# Shaping an antibody against ThiS

A loop glutamine on the bacterial sulfur carrier protein ThiS meets the starting antibody Fv in three ways: a backbone hydrogen bond, a side-chain hydrogen bond and packing. All structures and binding effects here are computed, not measured.

Target sequence: MRIELNDEAMQCVEGVSAAQLLAQLKLDRPGTALAVNQTILPRSQWPDYTLQEGDSLLLFQVIAGG

Starting antibody: VH: QVQLVQSGAEVKKPGASVKVSCKASGYDISEQALNWMRQAPGQGLEWMGWILPAAGRTKYADKFQGRVTFTLDTSISTAYMELSRLRSDDTAVYYCARPLGGGTPFGYWGQGTLVTVSS VL: DVVMTQSPLSLPVTLGQPASISCRSSQSPLLSSANRNFHWYLQKPGQSPQLLIYKASTRASGVPDRFSGSGSGTDFTLKISRVEAEDVGVYYCMQGVSSRTTFGQGTKLEIK

Computed backbone of the complex, before any changes:
């Protein structure tokens, strides 16, 4: 199944969750945040979001306020 | 309810800049991308890019790279699109829009802002 | 870049008759063919565009069931089972992901 991560196309396994993908890529470190299809996906929801064909993922670091 | 309310029509001369505002209400403006489109008179829709405030990120369509800037003032829930070095072919109605949610693009649109560029 | 080609560009229709609009996307190294990234908009005269069909086949809230979307891959179709006067306007297909988004040229639906 094909997705976009930070503007780059990539292949991933059918049925993988956001949490599983980011863990496999070693991108699930503290302070990392995710937007899926232009909407923030809270970290608590990463295990419950199954990636779909055509998803656009934007992975970024949260800069502590102030 | 989600609303996007844009600033009024503007008349500009070639070489000037324009800054169109889009005031959002009914949601947290920081958590969803705000997209900008334009439509020249009698022409189709053209995507210009987006700003996602929580990520500190913008995306500009290649055609507008270097001439357009998207900004946000979270204190008044207002986004801005600034287009510089205006030409007569920048005459268009400019729209802001955001996703419905759940990956569904452009469910909410502003009313549009006519920008006329003439000498 | 993805190119979205609509057909026809002008669509005169008799009231109460069906109408059909096709949209074809070009191939892209990105996710241009995924149904979740394909949508239809209607722009009525003097109004902002409004979402009509999203994810190829799902009607947006408030859209009458005489509108339907179908297709997959690079070929998508919007159908109106019985055209009404309020359906006049320009119909746009759109395909996009966060890295790029492209509209079709538009199809102007008119009552003849």
């Amino acid at each position: 199944m094909r997705i976009e991560l930070n503007d780059e196309a990539m292949q991933c396994v059918e049925g993988v969750s956001a949490a599983q993908l980011l863990a496999q890529l070693k991108l699930d470190r503290p302070g990392t945040a995710l937007a899926v299809n232009q909407t923030i996906l809270p970290r608590s929801q990463w295990p419950d979001y199954t990636l779909q064909e055509g998803d656009s993922l934007l992975l970024f670091q949260v800069i502590a306020g102030g | 309810q989600v609303q996007l309310v844009q600033s009024g029509a503007e008349v500009k001369k070639p070489g000037a800049s324009v800054k169109v505002s889009c005031k959002a209400s009914g949601y947290d403006i920081s958590e969803q991308a705000l997209n900008w489109m334009r439509q020249a008179p009698g022409q189709g829709l053209e995507w210009m890019g987006w700003i996602l405030p929580a990520a500190g990120r913008t995306k500009y369509a290649d055609k507008f790279q270097g001439r357009v800037t998207f900004t946000l003032d979270t204190s008044i829930s207002t986004a801005y699109m600034e287009l510089s070095r205006l030409r007569s072919d920048d005459t268009a109605v400019y729209y802001c829009a955001r996703p419905l949610g759940g990956g569904t693009p452009f469910g909410y649109w502003g009313q549009g802002t006519l920008v006329t560029v003439s000498s | 870049d993805v190119v979205m080609t609509q057909s026809p560009l002008s669509l005169p229709v008799t009231l109460g008759q069906p109408a059909s609009i096709s949209c074809r996307s070009s191939q892209s190294p990105l996710l241009s063919s995924a149904n979740r990234n394909f949508h239809w908009y209607l722009q009525k005269p003097g109004q902002s565009p409004q979402l009509l069909i999203y994810k190829a086949s799902t009607r947006a809230s408030g859209v009458p069931d005489r509108f339907s979307g179908s297709g997959s891959g690079t070929d998508f179709t919007l159908k109106i089972s019985r055209v009404e006067a309020e359906d006049v306007g320009v119909y746009y297909c759109m395909q996009g992901v966060s890295s790029r988004t492209t509209f079709g040229q538009g199809t102007k639906l008119e009552i003849k």

Numbering is sequential along each chain. Antibody residues are marked heavy or light; all others belong to ThiS. The baseline is the best design so far.

## Design 1

Do light leucine 31 to histidine and light serine 98 to threonine make a better binder? No, a far worse one is predicted.

In CDR-L1, light Leu31 rests against Arg2, Ile3, Glu4 and Gly54, whereas histidine finds no lasting partner. In CDR-L3, light Thr98 bonds to Ser56 through its side chain instead of its backbone. The heavy Lys59 salt bridge to Asp7 also disappears.

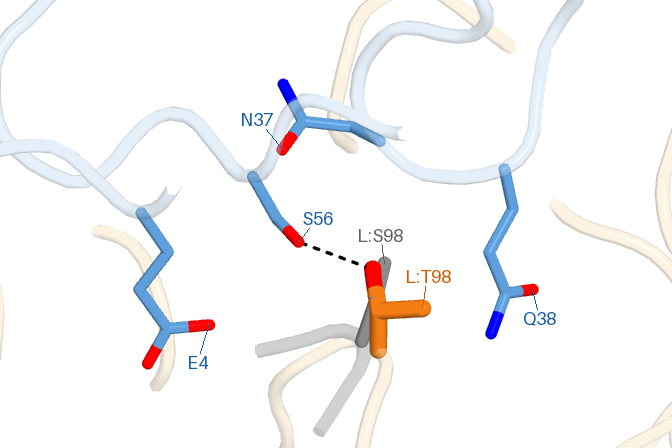
Light serine 98 to threonine, old side chain gray and new orange, with target Glu4, Asn37, Gln38 and Ser56 in blue. In every panel, a dashed line is a polar contact in that particular model; a bond that most other predictions lack is treated as absent in the text.

## Design 2

True or false: heavy glutamine 32 to threonine with heavy asparagine 35 to histidine costs binding? True, the predicted loss is large.

In CDR-H1, heavy His35 preserves the hydrogen bond to Gln38, but the shorter heavy Thr32 only grazes Thr39, where glutamine packs. Light Asn37 also loses its bond to the Gly54 backbone. Either substitution could be responsible.

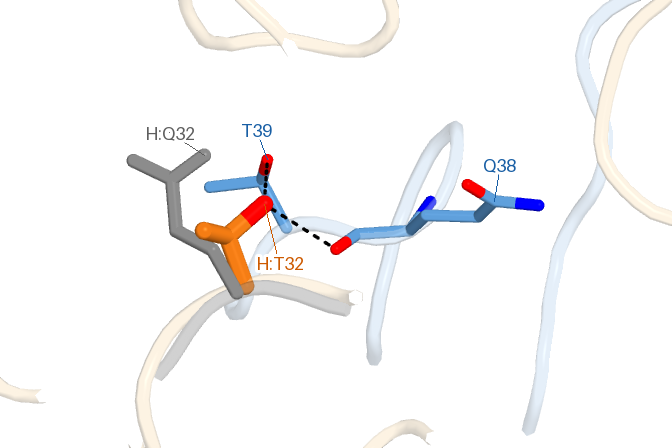
Heavy glutamine 32 to threonine, with target Gln38 and Thr39.

## Design 3

Are light leucine 31 to asparagine and light arginine 36 to leucine tolerated without loss of affinity? No, predicted affinity falls.

Polar light Asn31 keeps only Arg2 among leucine's partners, and light Leu36 lies against Glu53 instead of Gln52. Reduced CDR-L1 packing may contribute, as may the loss of the heavy Lys59 salt bridge.

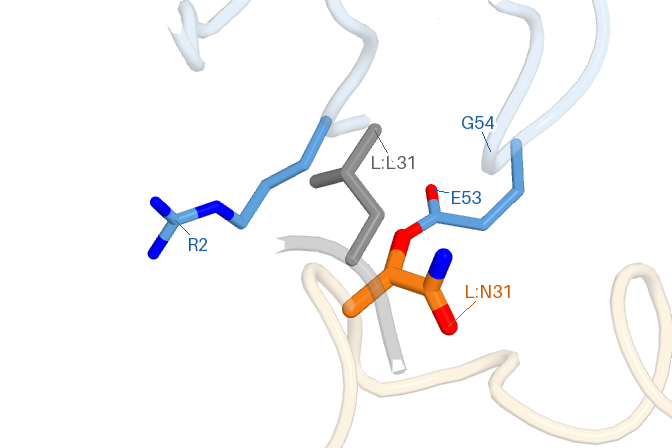
Light leucine 31 to asparagine, with the old binder overlaid on the new pose beside target Arg2, Glu53 and Gly54.

## Design 4

How does heavy glutamine 32 to tyrosine affect the thermodynamic favourability of binding? Computed favourability goes up, and this becomes the baseline.

Both side chains lie against Thr39, but the ring plausibly offers a broader, more rigid surface. In CDR-H2, heavy Leu52 and heavy Ala54 gain contact with Phe60, while heavy Arg57 trades Leu58 packing for a hydrogen bond to Asn6.

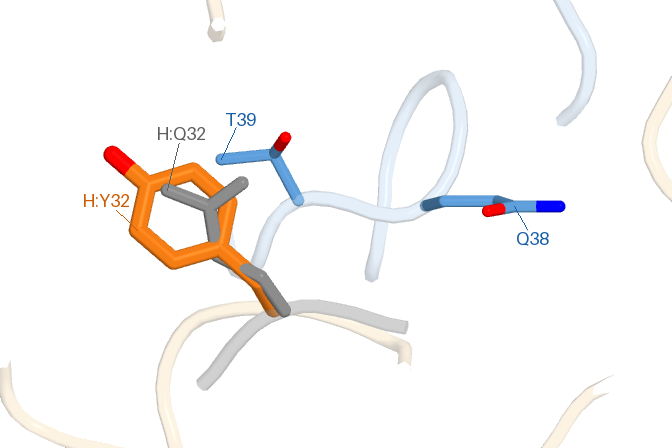
Heavy glutamine 32 to tyrosine, with target Gln38 and Thr39.

## Design 5

Should we worry that heavy serine 30 to arginine, heavy glycine 101 to proline and light serine 32 to valine might wreck binding? No, they are predicted to enhance it, and all three join the baseline.

Heavy Arg30, like serine, only brushes Ile40. Heavy Pro101 gives up a faint touch on Thr39, and light position 32 has no stable contact before or after. The contacts do not explain the gain.

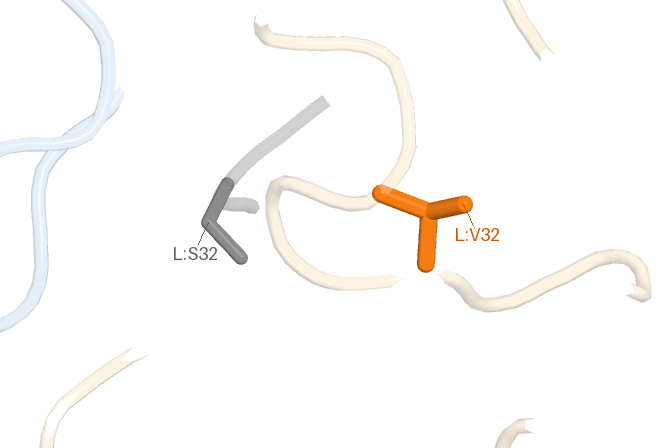
Light serine 32 to valine, with the old binder overlaid on the new pose and no target residue close enough to draw.

## Design 6

Imagine the baseline with only light valine 97 to aspartate: how would its affinity compare? It is predicted to be much lower.

This CDR-L3 valine sits against Glu4, so aspartate brings two negative charges together, and they probably repel. Hydrogen bonds from light Asn37 to Gly54 and light Ser98 to Ser56 are lost too.

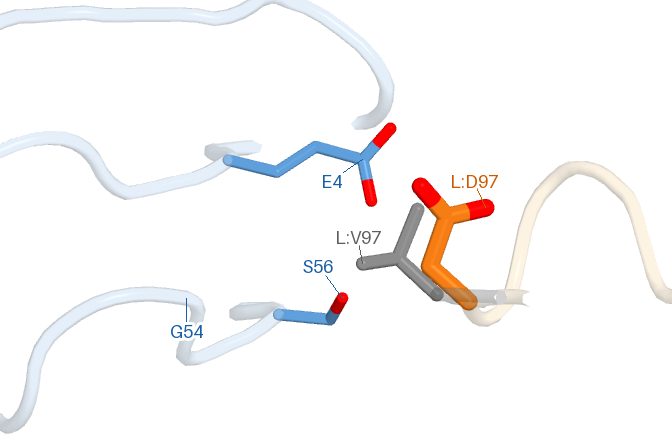
Light valine 97 to aspartate, with target Glu4, Gly54 and Ser56.

## Design 7

Do heavy glutamate 31 to aspartate and light asparagine 37 to aspartate make a better binder? No, modelled binding is far worse.

Heavy Asp31 keeps the backbone pairing with Ile40, but light Asp37 loses the bond to the Gly54 backbone. Aspartate lacks asparagine's side-chain hydrogen bond donor, a plausible cause, although neither substitution is tested alone.

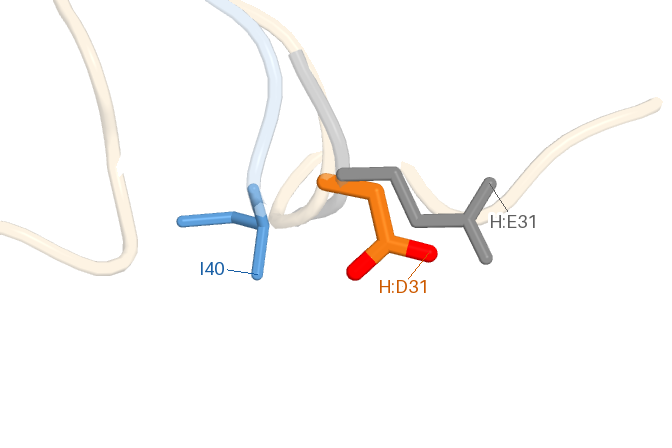
Heavy glutamate 31 to aspartate, with target Ile40.

## Design 8

True or false: light serine 98 to glycine costs binding? True, predicted binding weakens.

The backbone hydrogen bond to Ser56 survives, so the contacts offer no explanation. Glycine may make CDR-L3 more flexible and costlier to hold in place.

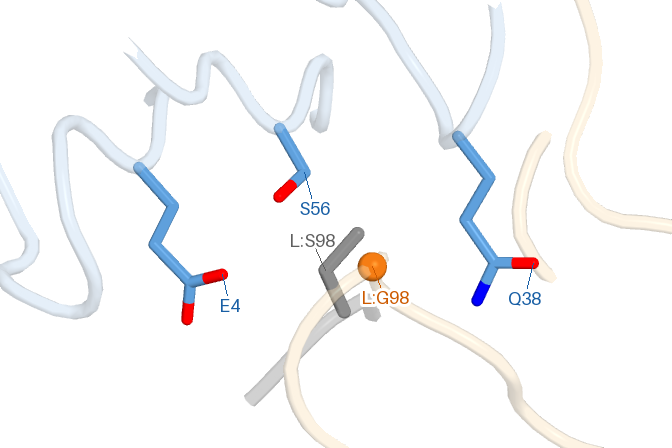
Light serine 98 to glycine, with target Glu4, Gln38 and Ser56.

## Design 9

Is heavy alanine 33 to valine tolerated without loss of affinity? Yes, predicted affinity is about unchanged, and the baseline keeps alanine.

Both residues nestle against Gln38 and pair with its backbone, which may be why either serves. Nearby, heavy Pro99 gains packing against Gln38 while heavy Trp50 loses it.

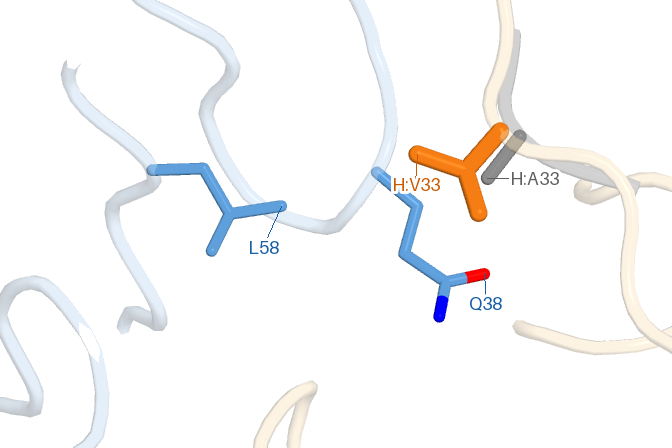
Heavy alanine 33 to valine, with target Gln38 and Leu58.

## Design 10

How do light leucine 30 to tyrosine and light arginine 36 to leucine affect the favourability of binding? It is computed to go down.

Light position 30 exchanges a glancing contact with Glu4 for a backbone hydrogen bond to Arg2. Light Leu36 again shifts from Gln52 to Glu53. Leucine may suit this polar patch poorly, but its effect is not isolated.

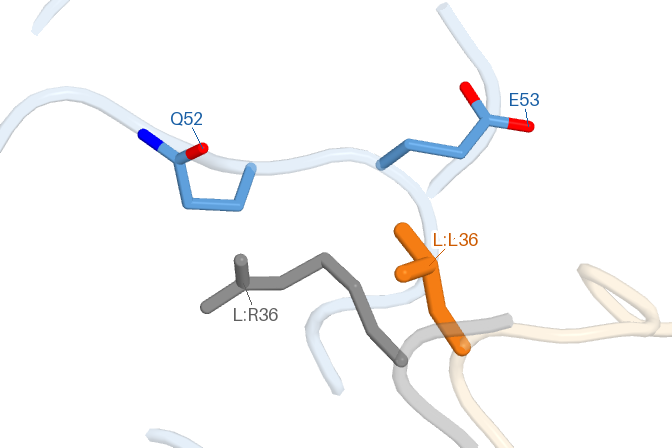
Light arginine 36 to leucine, with target Gln52 and Glu53.

## Design 11

Should we worry that heavy glutamate 31 to valine and heavy proline 99 to glutamate might wreck binding? Yes, it is predicted to worsen greatly.

In the baseline, heavy Glu31 pairs with the Ile40 backbone, and heavy Pro99 in CDR-H3 skims target Asn37, Gln38 and Thr39. The variant cannot be placed reliably on ThiS, so its contacts and the cause remain unknown.

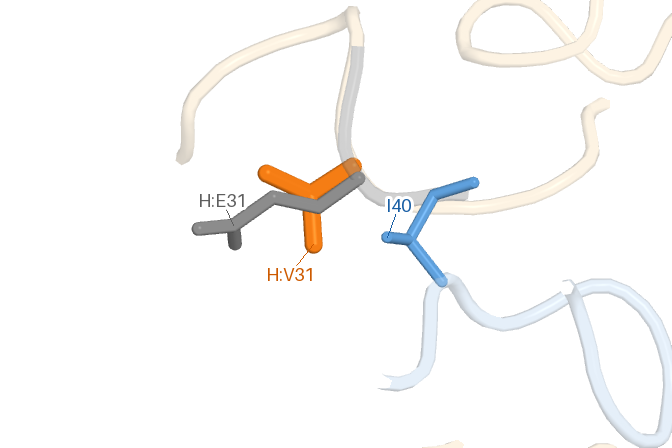
Heavy glutamate 31 to valine, with the variant overlaid on the earlier pose beside target Ile40.

## Design 12

Imagine the baseline with only light serine 98 to threonine: how would its affinity compare? Expected affinity is comparable, and serine stays.

The backbone bond to Ser56 persists, although heavy Trp50 loses its packing against Gln38. This tolerance points to light His31 as the likelier problem in design 1, though the baseline has since changed.

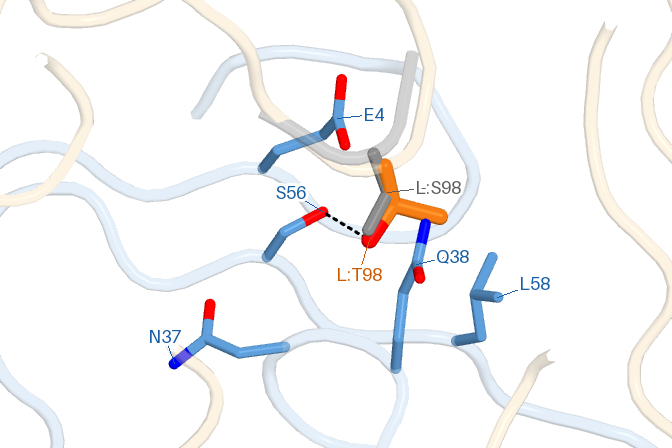
Light serine 98 to threonine, with target Glu4, Asn37, Gln38, Ser56 and Leu58.

## Design 13

Do heavy proline 99 to arginine and heavy glycine 102 to tyrosine make a better binder? Yes, predicted binding improves, and both enter the baseline.

Where proline hardly reaches the target, heavy Arg99 lies against Gln38 and hydrogen bonds to it. Heavy Gly102 has no regular partner, whereas tyrosine packs against Thr39, Ile40, Leu41 and Tyr49. Its backbone bonds to target Asn37 and Thr39, and its side chain to the Ile40 backbone.

Together, these larger CDR-H3 residues seem to cover unused surface, outweighing some lost CDR-L3 contact with Glu4. Neither can be credited alone.

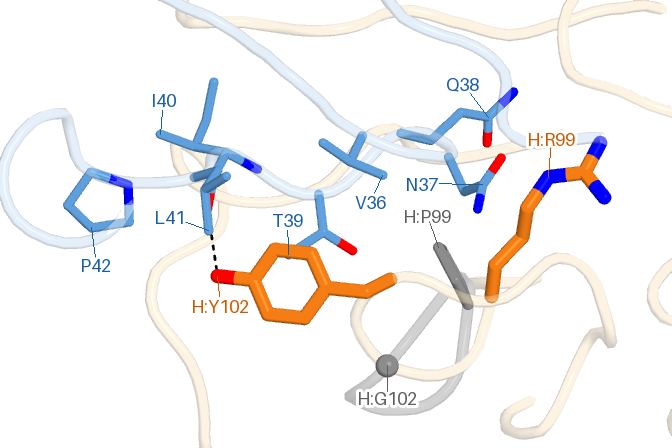
Heavy proline 99 to arginine and heavy glycine 102 to tyrosine, with target Val36 through Pro42.

## Design 14

True or false: heavy tyrosine 32 to phenylalanine costs binding? True, some binding is predicted to be lost.

The ring still meets Thr39, so the contacts leave this unexplained. Only the hydroxyl is removed, suggesting that tyrosine's polar tip matters beside this polar loop.

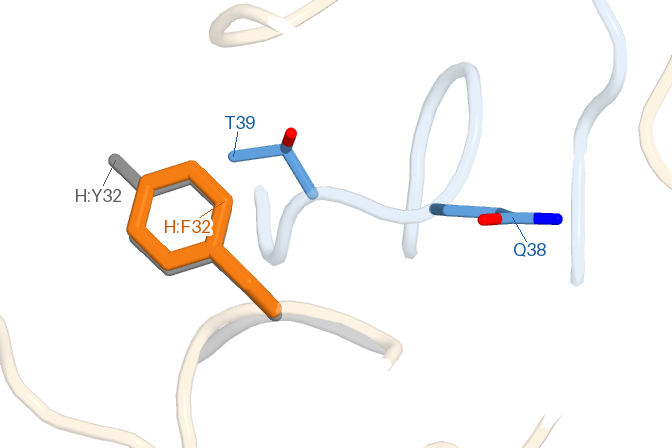
Heavy tyrosine 32 to phenylalanine, with target Gln38 and Thr39.

## Design 15

Is light arginine 36 to lysine tolerated without loss of affinity? Yes, modelled affinity is roughly unchanged, and arginine stays.

In this baseline, light Arg36 hydrogen bonds to Gln52 and the Glu53 backbone and forms a salt bridge with Asp55. Lysine drops those hydrogen bonds but keeps the bridge and packs against Gln52, Gly54 and Asp55. A long, positive side chain appears sufficient.

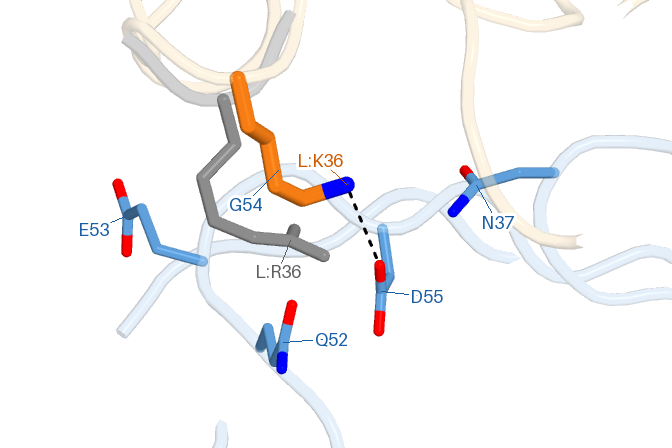
Light arginine 36 to lysine, with target Asn37 and Gln52 through Asp55.

## Design 16

How do light proline 29 to histidine, light arginine 36 to asparagine and light serine 98 to glycine affect the favourability of binding? Predicted favourability goes down.

Light His29 loses proline's faint contact with Arg2. Light Asn36 bonds to the Glu53 backbone but gives up Gln52 and the Asp55 salt bridge. Light Gly98, like serine here, makes only marginal contacts. Both the lost charge and the glycine, unfavourable alone in design 8, may contribute.

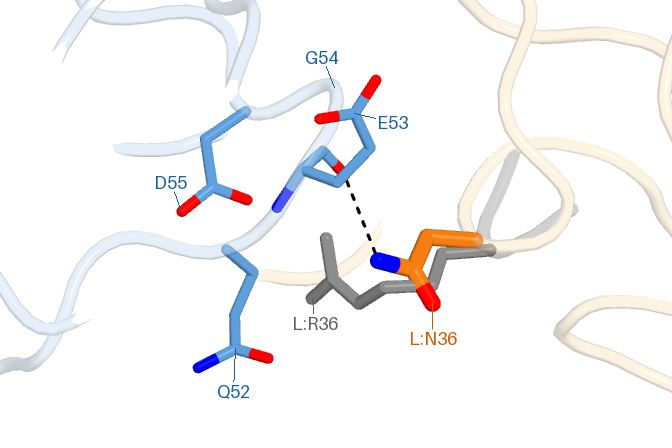
Light arginine 36 to asparagine, with target Gln52 through Asp55.

## What ThiS wants from a binder

Design 13 is the best overall, with a confidently modelled interface and far better predicted binding than the start. It combines the substitutions of designs 4, 5 and 13.

Final antibody: VH: QVQLVQSGAEVKKPGASVKVSCKASGYDIREYALNWMRQAPGQGLEWMGWILPAAGRTKYADKFQGRVTFTLDTSISTAYMELSRLRSDDTAVYYCARRLPYGTPFGYWGQGTLVTVSS VL: DVVMTQSPLSLPVTLGQPASISCRSSQSPLLVSANRNFHWYLQKPGQSPQLLIYKASTRASGVPDRFSGSGSGTDFTLKISRVEAEDVGVYYCMQGVSSRTTFGQGTKLEIK

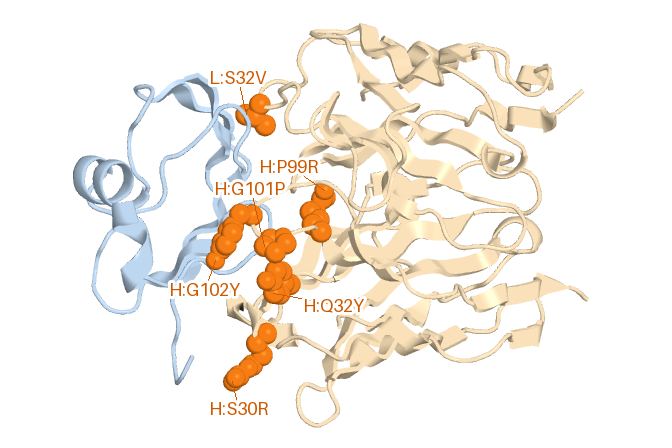
The final complex, with ThiS pale blue, the antibody pale orange and side chains that differ from the start as orange spheres.

The predictions favour a heavy chain that surrounds the Gln38 loop. Heavy positions 31 and 33 supply backbone pairing, with alanine or valine acceptable at 33, and heavy Asn35 adds a hydrogen bond. Tyrosine is preferred at heavy 32, over both glutamine and phenylalanine. Long, polar heavy Arg99 and aromatic heavy Tyr102 are favoured as a pair. CDR-H2 covers hydrophobic Leu58 and Phe60 and answers Asp7 with heavy Lys59.

On the light chain, the predictions favour arginine or lysine at 36, facing Asp55, and serine or threonine at 98. Less directly, they support keeping light Leu31 and light Asn37. Light Val32, introduced alongside heavy Arg30 and heavy Pro101, ends up against Ile3, Glu4 and Ala9.

They disfavour aspartate at light 97, near Glu4, and glycine at light 98. Acids at light 37 and heavy 99 and uncharged residues at light 36 also look risky, though each appears only alongside other substitutions.